# Reading the interface of a minibinder and an exonuclease domain

A phenylalanine on a target helix lay at the heart of this site, with nonpolar side chains from the binder gathered around it. The target was a 3'-5' exonuclease domain-containing protein from oysters (Ostreidae), and its partner was a helical minibinder of 86 residues. All structures here, and every verdict on whether a change strengthened, weakened or maintained binding, came from computation rather than measurement.

Target sequence: MPRINVVSTVPGAESVVKQLLCEPVVAVSCQGKRHINELTSITTRVHSGALYVFDVKSCPTIVLAGGLIRLFQSVELVKVFHDISIDSKFLHPYGITIRNYFDTQVGYSVLLEQKGFPPRKITLPQLCKKYQLNLPGPYSQEQKRALEDVNYWAKRPLSRPMLITCAASVMELETLYTCLAGQLDPDMWDWFDCMSEENRLALTQRARIQSVKSARRREEFLDHLYEYPITRLTEEERQLLSDSFPETHIS

Starting binder: MIEIFIEFLEKFANGELTEEEAEEFRRQFIISILQEMKEVKENGGDNPDELVEYVLEVGLAQLRLMRRLYRLYFREYRDDDDDDDE

Backbone model:
């Protein structure tokens, strides 16, 4: 088990952030109370294995005054997340926009689409298993406790099982990033970027993102359809189209 | 939907598709998406609009692959046919 360094002060956070900003890649995971959108900790890991848990519950000022906003908004390094929608929502009240990131959830979903399968959500343990990577034993048990106890991530002092769970949430993210990015075809990267940005905003701009996704699906479907002359559609087929796409005015 | 997609992939993998057959598979698949969208809209219970979005999302993933394979096999072959006798 790697050493887990807890950061609870502004000067401590400033020191660690300076080190993180020198890295090409940082794995990141936020923890908190999702039902009231309260961020309680931020966990980071770098390539060397250095691992920090920023104790936001004990010292909320470390997010802004400690310089973590500089980490998240930096375009000079890649931040790796699993399902950035959750992290982005926790960070939203601080006015933080995450820039230059890789979302391993989106990477997996786009790889499915690349193979002709529908996109699907995947848990971090399931994704690790697909790449023959292991998480520390208590991870799934502690995530279950967090679902059953809305206060789990706010408990202090941070217990050893809580710290191991924080560490597990970032332990394999850099490896997953390398694997997933290596499997994306060059022509899929524009799509990956689009899906990533929509996932980042999915929980803070839910109605807008749902509308954008719906409109894009319809436009894309019509692009496929319009490769064929509409005059070759039967009356039944034109009615099907009109029922699903009333704006087309096909008669 | 799934049956048309699987048959396309099997014939593609075996080299058994003409260009006309591949285009007909894509057309039939597009129509099957519309049919499934109508069916779930009428029979989707509490959340028909969500089911319609899901059908469209699934169908588009499969259409993208079918279009990619079509272009790779039929367009790349024609684009690479460059006998320059000059």
């Amino acid at each position: 088990m790697p050493r887990i360094n807890v950061v609870s002060t502004v000067p401590g956070a400033e020191s660690v952030v300076k080190q993180l900003l020198c890295e090409p890649v940082v794995a990141v995971s936020c923890q908190g109370k999702r039902h009231i959108n309260e961020l309680t900790s931020i966990t980071t890991r770098v390539h060397s294995g250095a691992l920090y848990v920023f104790d936001v519950k004990s010292c909320p000022t470390i997010v802004l005054a400690g310089g973590l906003i500089r980490l998240f908004q930096s375009v000079e390094l890649v931040k790796v997340f699993h399902d950035i929608s959750i992290d982005s929502k926790f960070l939203h009240p601080y006015g933080i926009t995450i820039r230059n990131y890789f979302d391993t959830q989106v990477g997996y979903s786009v790889l499915l689409e690349q193979k002709g399968f529908p996109p699907r959500k995947i848990t971090l343990p399931q994704l690790c298993k697909k790449y023959q990577l292991n998480l520390p034993g208590p991870y799934s048990q502690e995530q279950k406790r967090a679902l059953e106890d809305v206060n789990y991530w706010a408990k202090r002092p941070l217990s050893r099982p809580m710290l191991i769970t924080c560490a597990a949430s970032v332990m394999e993210l850099e490896t997953l990033y390398t694997c997933l990015a290596g499997q994306l075809d060059p022509d899929m990267w524009d799509w990956f970027d689009c899906m990533s940005e929509e996932n980042r905003l999915a929980l803070t701009q839910r109605a807008r993102i749902q509308s954008v996704k719906s409109a894009r699906r319809r436009e894309e479907f019509l692009d496929h359809l319009y490769e064929y002359p509409i005059t070759r559609l039967t009356e039944e087929e034109r009615q099907l189209l009109s029922d699903s796409f009333p704006e087309t005015h096909i008669s | 939907m799934i049956e048309i997609f699987i048959e396309f992939l099997e014939k593609f993998a075996n080299g058994e598709l003409t260009e006309e057959e591949a285009e007909e598979f894509r057309r039939q698949f597009i129509i099957s998406i519309l049919q499934e969208m109508k069916e779930v809209k009428e029979n989707g219970g509490d959340n028909p609009d969500e089911l319609v979005e899901y059908v469209l999302e699934v169908g588009l993933a499969q259409l993208r692959l079918m279009r990619r394979l079509y272009r790779l096999y039929f367009r790349e072959y024609r684009d690479d046919d460059d006998d320059d006798d000059e």

Below, residues numbered under 100 belong to the binder and those over 100 to the target. The central phenylalanine was F221, contacted by I30, I33 and L34 from the binder's second helix and by L56 and L60 from its third. Charged pairs ringed this patch. Each trial was built on the running best and compared with it, beginning with the starting design.

## The F221 patch and its charged border

Trial 1 made the substitutions E23F/R27Q/E53Y/R67Q. E23 had a backbone hydrogen bond with Y228, and R27 lay against Y228 while pairing with E237. E53 engaged S214, R217 and R218, and R67 engaged H224 and E227. Predicted affinity fell, and the set was dropped. Y53 rested on K213, S214 and R217, Q27 hydrogen-bonded to the T231 backbone, Q67 kept hold of H224, and F23 made only glancing contact. The salt bridges from positions 27, 53 and 67 were gone, a plausible collective cost.

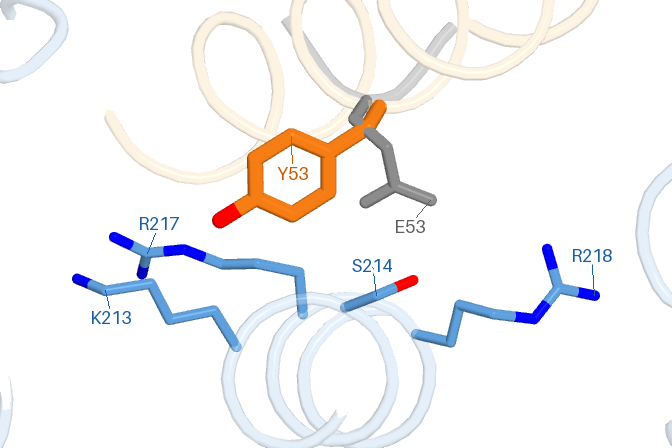
E53Y beside target K213, S214, R217 and R218, with the old side chain gray, the new one orange and target residues blue. In every panel, a dashed line is a polar contact in that particular model; the description keeps to bonds found in a majority of the models.

Trial 2 tested I30W, at an isoleucine nestled against F221, H224, L225 and Y228. The substitution was predicted to be harmless but no improvement, and was not kept. Tryptophan retained those neighbours, reached L241 and hydrogen-bonded to the F221 backbone. There was evidently room for a larger side chain, though filling it earned nothing.

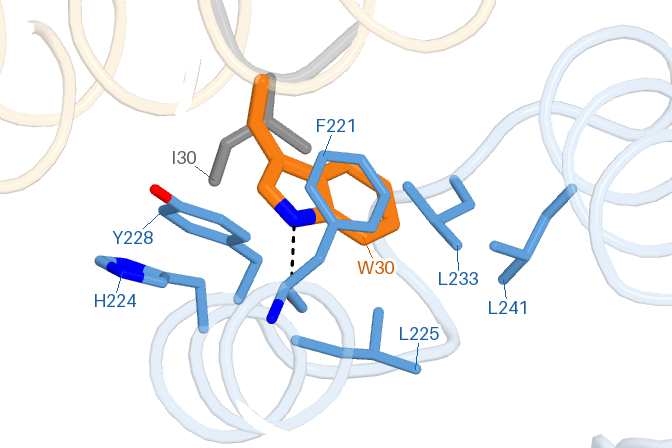
I30W among target F221, H224, L225, Y228, L233 and L241.

In trial 3, E57R replaced a glutamate that touched P119 and formed a salt bridge with R217. Predicted affinity dropped, so E57 stayed. The arginine still lay against R217, now placing positive charge beside positive charge. Trading attraction for repulsion was the likely cause.

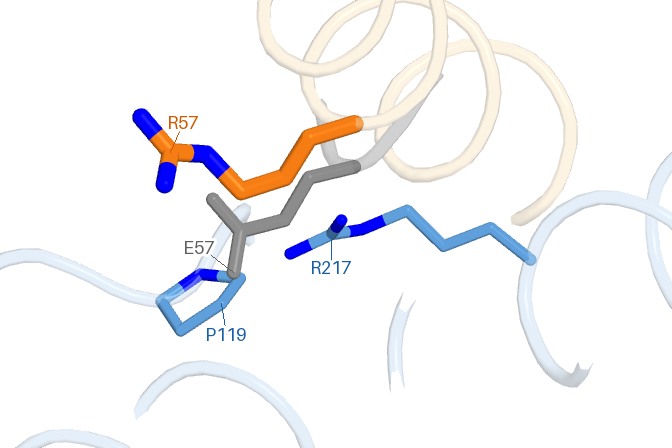
E57R near target P119 and R217.

Trial 4 introduced L60P where leucine had rested on R217, E220 and F221. This was predicted to be very harmful and was rejected. No reliable bound arrangement emerged. Proline lacks the backbone NH that a helix uses for hydrogen bonding, so it probably distorted the third helix as well as removing a central contact.

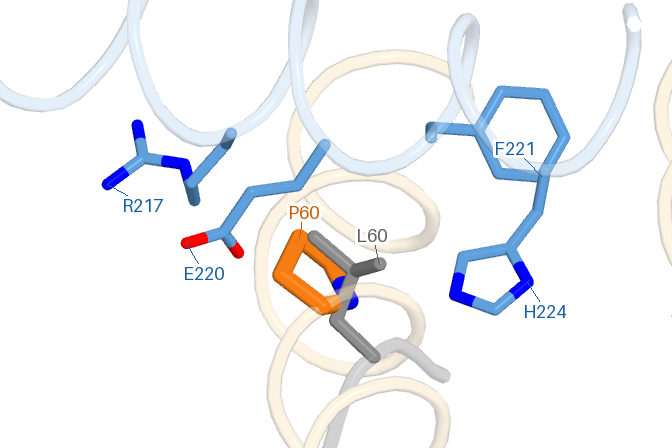
L60P with target R217, E220, F221 and H224.

Trial 5, R27K, exchanged the arginine that contacted Y228 and E237 for another basic residue. Predicted affinity held steady, and the running best was unchanged. Lysine preserved both interactions and also touched L233, suggesting that either long, positive side chain could serve here.

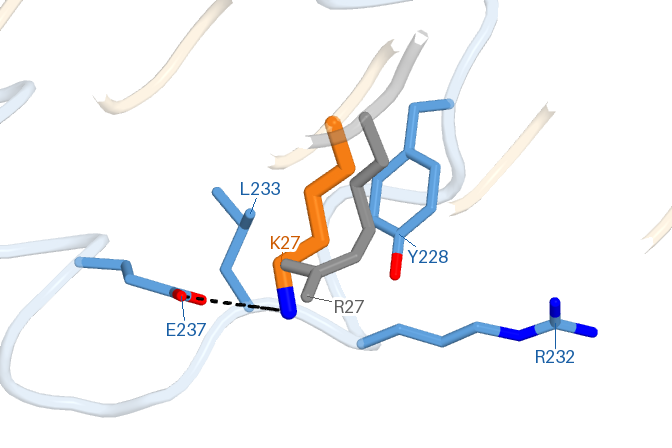
R27K alongside target Y228, R232, L233 and E237.

Trial 6 combined I31W/L56E/Q62N/R68H. I31 had leaned on E237, and L56 on R217, R218 and F221. Q62 only grazed G116, while R68 paired with D185. Predicted affinity fell sharply, and the variant was discarded. Its position on the target could not be modelled with confidence. A carboxylate pressed against F221 was a reasonable suspect, but the effect of L56E could not be separated from the others.

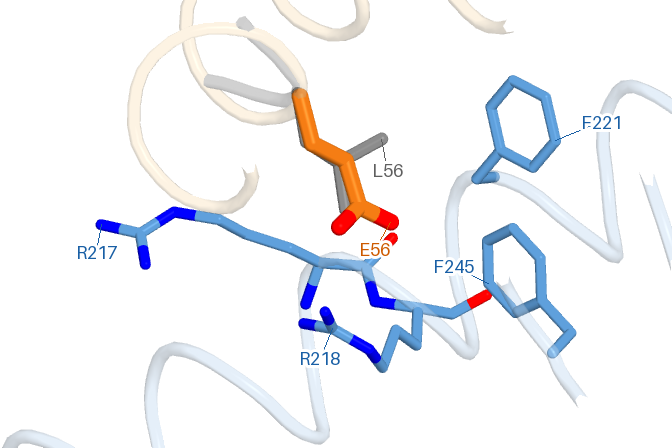
L56E, laid onto the earlier design's pose, with target R217, R218, F221 and F245.

## The G116 loop and the helical face

Trial 7 made F5V in the first helix, where phenylalanine just brushed G116. The smaller residue was predicted to be harmless, with no gain to carry forward. Valine had no lasting contact with the target, implying that the original touch had contributed little.

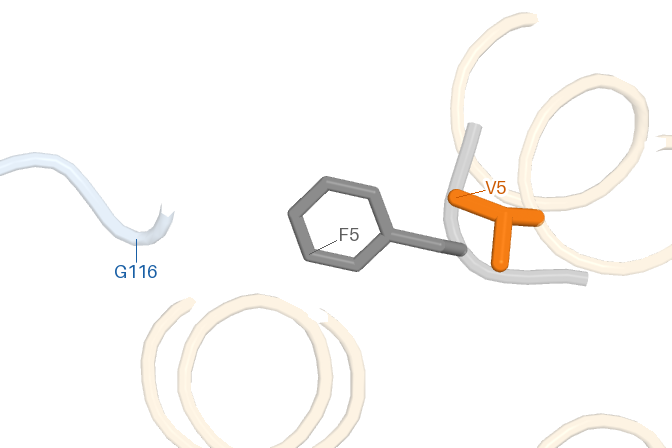
F5V near target G116.

Trial 8 joined F5Y/I33A/E53M/L60M. Besides F5 at the loop, these replaced I33 on F221, E53 at S214, R217 and R218, and L60 on R217, E220 and F221. A large fall in predicted affinity ruled the set out. Y5 gained a hydrogen bond to the G116 backbone, and A33 still touched F221. However, M53 could form no salt bridges, and M60 lost F221. Weaker central packing and lost charge pairing may together have outweighed the new bond.

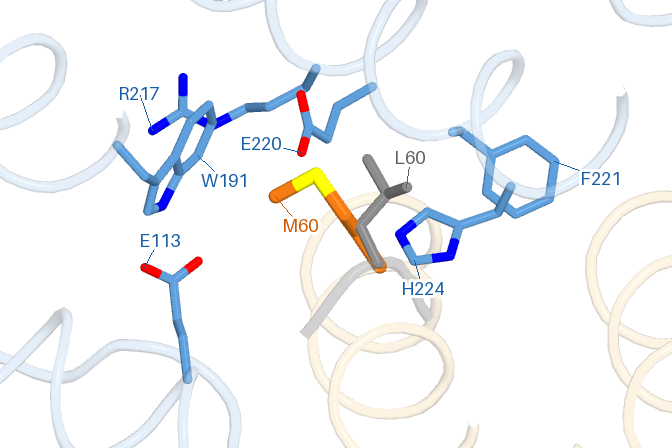
L60M amid target E113, W191, R217, E220, F221 and H224.

Trial 9 tried E23L/L60F/L63R/R67H. E23 had bonded with Y228, L60 sat on R217, E220 and F221, L63 and R67 both met H224, and R67 also paired with E227. The combination was predicted to be severely harmful and was set aside. With no trustworthy model of the complex, the cause remained uncertain. Extra bulk at 60 and a charge at 63 might have upset the fit of the third helix.

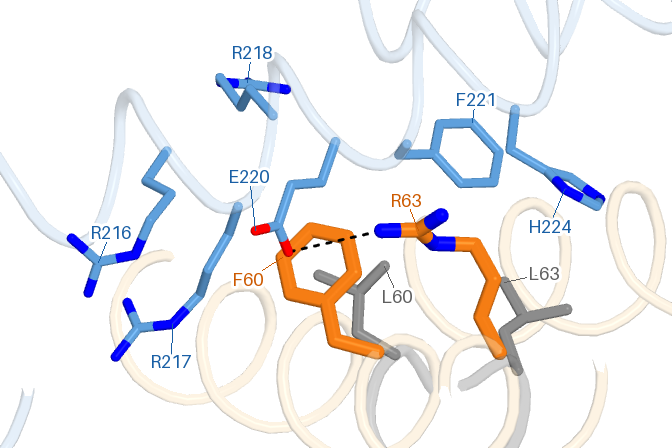
L60F and L63R with target R216, R217, R218, E220, F221 and H224.

Trial 10 comprised R26I/L34M/E53R/R67M. R26 and R67 had both paired with E227, and E53 with R217 and R218. L34 lay among F221, L240, L241 and F245. Predicted affinity plunged, and nothing was retained. The binder found no convincing placement. Removing positive partners of E227 while putting arginine opposite the target's arginines probably spoiled the charge match, although no single substitution could be blamed.

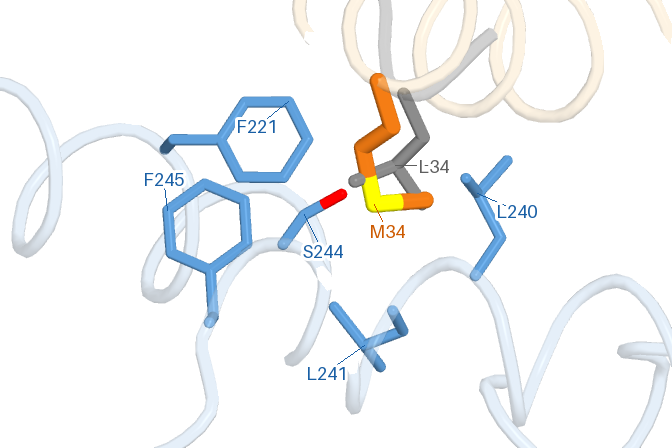
L34M beside target F221, L240, L241, S244 and F245.

## The edge near E237 and L240

Trial 11 made R27Y/Q35W/Y54W/E57D. R27 had contacted Y228 and E237, Q35 skimmed L240, Y54 had no stable target partner, and E57 met P119 and R217. Taken together they were predicted to be harmless, and the running best stood. Y27 lay against Y228 and R232, W35 reached E236 and L240, and W54 remained out of contact. D57 kept the salt bridge to R217, consistent with negative charge mattering more there than length. The bridge from position 27 to E237 appeared dispensable in this setting.

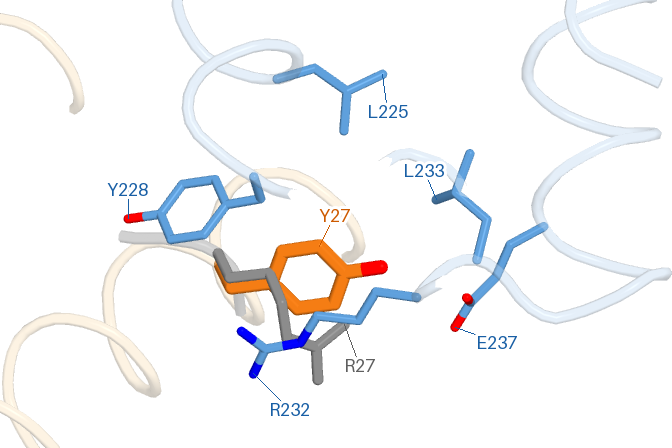
R27Y with target L225, Y228, R232, L233 and E237.

In trial 12, K38Q removed the charge from a lysine resting on L240. Predicted affinity was essentially unchanged, and K38 remained. Glutamine made the same contact, which probably depended on the side chain's carbon atoms rather than its charged tip.

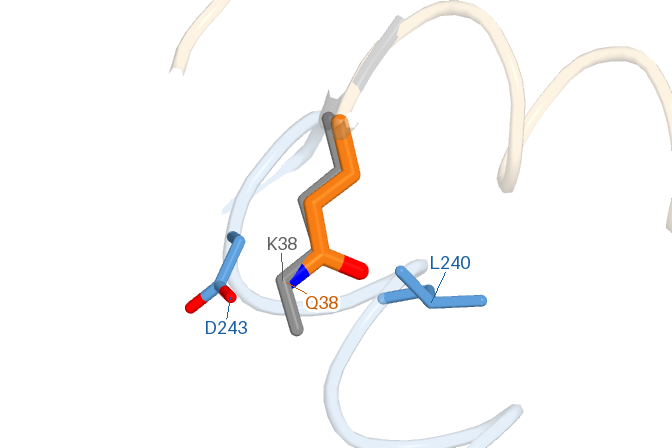
K38Q near target L240 and D243.

## Around E113 and the central patch

Trial 13 tested R64P. This arginine had bridged E113 and E220 while lying against W191. The substitution was predicted to be highly harmful and went no further. No dependable complex was obtained. Proline could neither pair with the acids nor readily fit within a helix, and either defect might explain the result.

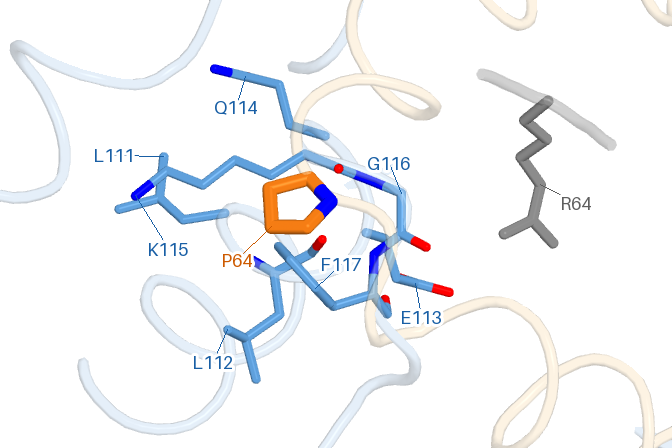
R64P, laid onto the earlier design's pose, beside the target stretch from L111 to F117.

Trial 14 brought together R26Q/R27Q/L34F/A61V. The arginines had paired with E227 and E237 respectively, L34 contacted F221, L240, L241 and F245, and A61 lightly touched E113 and the G116 loop. Predicted affinity declined, so the set was left behind. F34 added L225, V61 settled against E113, G116 and P118, and Q27 hydrogen-bonded to R232. Q26 lost steady contact, however, and the E57 bridge to R217 disappeared. The added packing seemingly failed to offset the lost charge pairs.

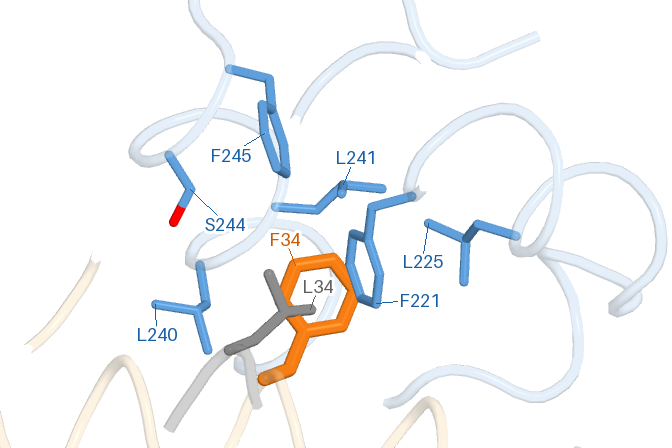
L34F among target F221, L225, L240, L241, S244 and F245.

## The periphery, from K115 to S244

Trial 15 placed L9K in the first helix, replacing a leucine with no consistent target contact. Predicted affinity rose, and this variant became the running best. K9 only grazed K115. Elsewhere, R68 gained D187 and M188, while E53 lost its bridge to R218. The same R68 contacts had appeared in trials 2 and 14 without benefit, so the contacts did not readily explain the gain.

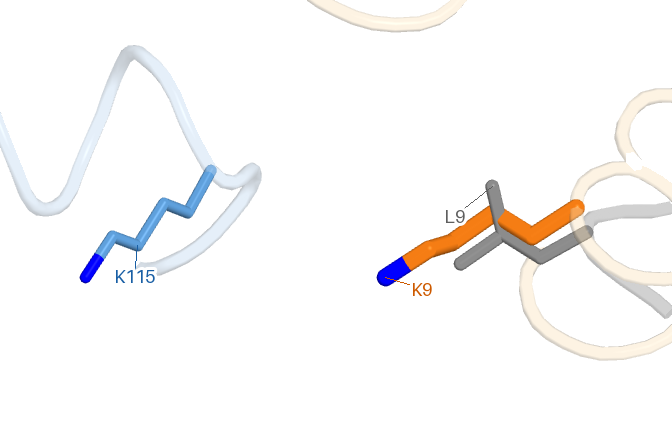
L9K near target K115.

Trial 16 added K41R to the K9 design, at another position without a steady partner. It was predicted to be harmless but offered no advantage, and was not adopted. Arginine came just within reach of D243 and S244, probably too loosely to matter.

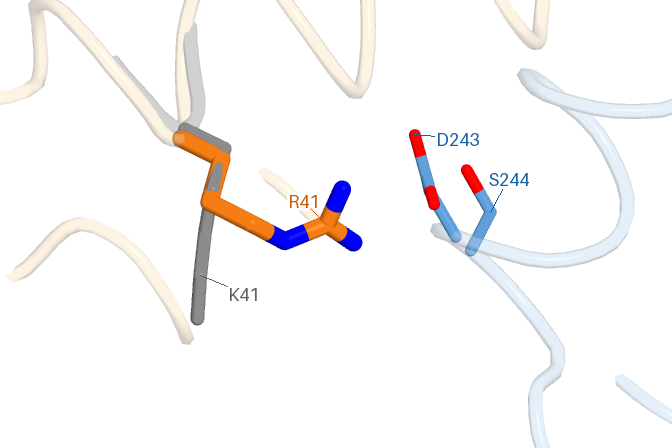
K41R near target D243 and S244.

Trial 17 applied E23K/R26H/S32A/L65Y. In the running best, neither E23 nor S32 held a steady target contact, R26 paired with E227, and L65 lay on K115 and G116. The set was predicted to be helpful, and all of it entered the new running best. K23 and H26 both settled against Y228, Y65 extended its coverage to Q114, and A32 made no contact. R27 gave up E237 and hydrogen-bonded to the P229 backbone. Broader packing at both flanks may have paid for the lost salt bridges, but no substitution could be credited alone.

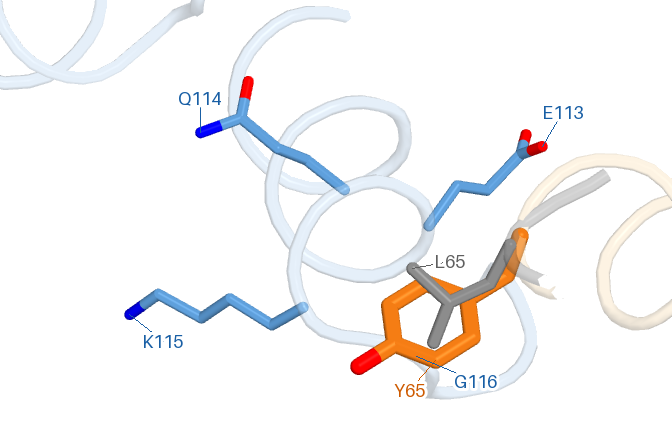
L65Y with target E113, Q114, K115 and G116.

Trial 18 made R75M, at a third-helix arginine that did not steadily touch the target. Predicted affinity stayed about level, and the substitution was not kept. Methionine also found no partner, suggesting that this position lay outside the working interface.

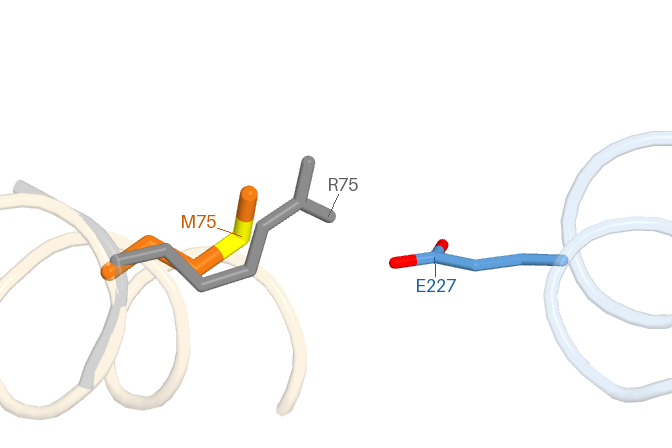
R75M with target E227.

## What this target wants from a binder

The overall best was the design from trial 17, carrying L9K/E23K/R26H/S32A/L65Y, with predicted affinity far above that of the start. In its confidently modelled interface, K9 hydrogen-bonded to the G116 backbone.

Final binder: MIEIFIEFKEKFANGELTEEEAKEFHRQFIIAILQEMKEVKENGGDNPDELVEYVLEVGLAQLRYMRRLYRLYFREYRDDDDDDDE

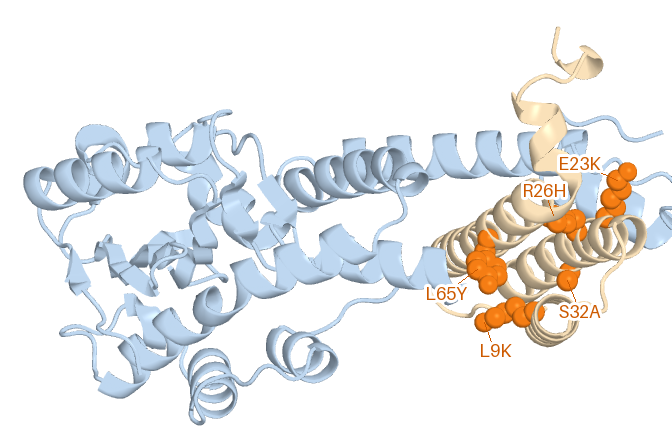
The final complex, with the target pale blue, the binder pale orange and side chains that differ from the start as orange spheres.

The predictions favored a nonpolar centre, with I30, I33, L34, L56 and L60 covering F221, L63 against H224 and M37 against F245. Position 30 tolerated tryptophan without benefit. Every variant that replaced L60 fared far worse, although only proline was tested alone.

Around that centre, they favored complementary charge: acids at 53 and 57 facing R217, and arginines at 64 for E113 and E220, at 67 and 71 for E227, and at 68 for D185 and D187. The case for the acid at 57 was the most direct, whereas the others rested on modelled contacts and on trials with more than one possible explanation.

The edges allowed more freedom. Lysine at 9 was favored by itself, while K23, H26 and Y65 were favored as part of a group with A32, packing against Y228 and the Q114 to G116 stretch. The single substitutions tried at 5, 27, 38, 41 and 75 made little difference. The predictions argued against proline in the binding stretch of the third helix, positive charge at 57, and giving up several salt bridges at once while also disturbing the centre.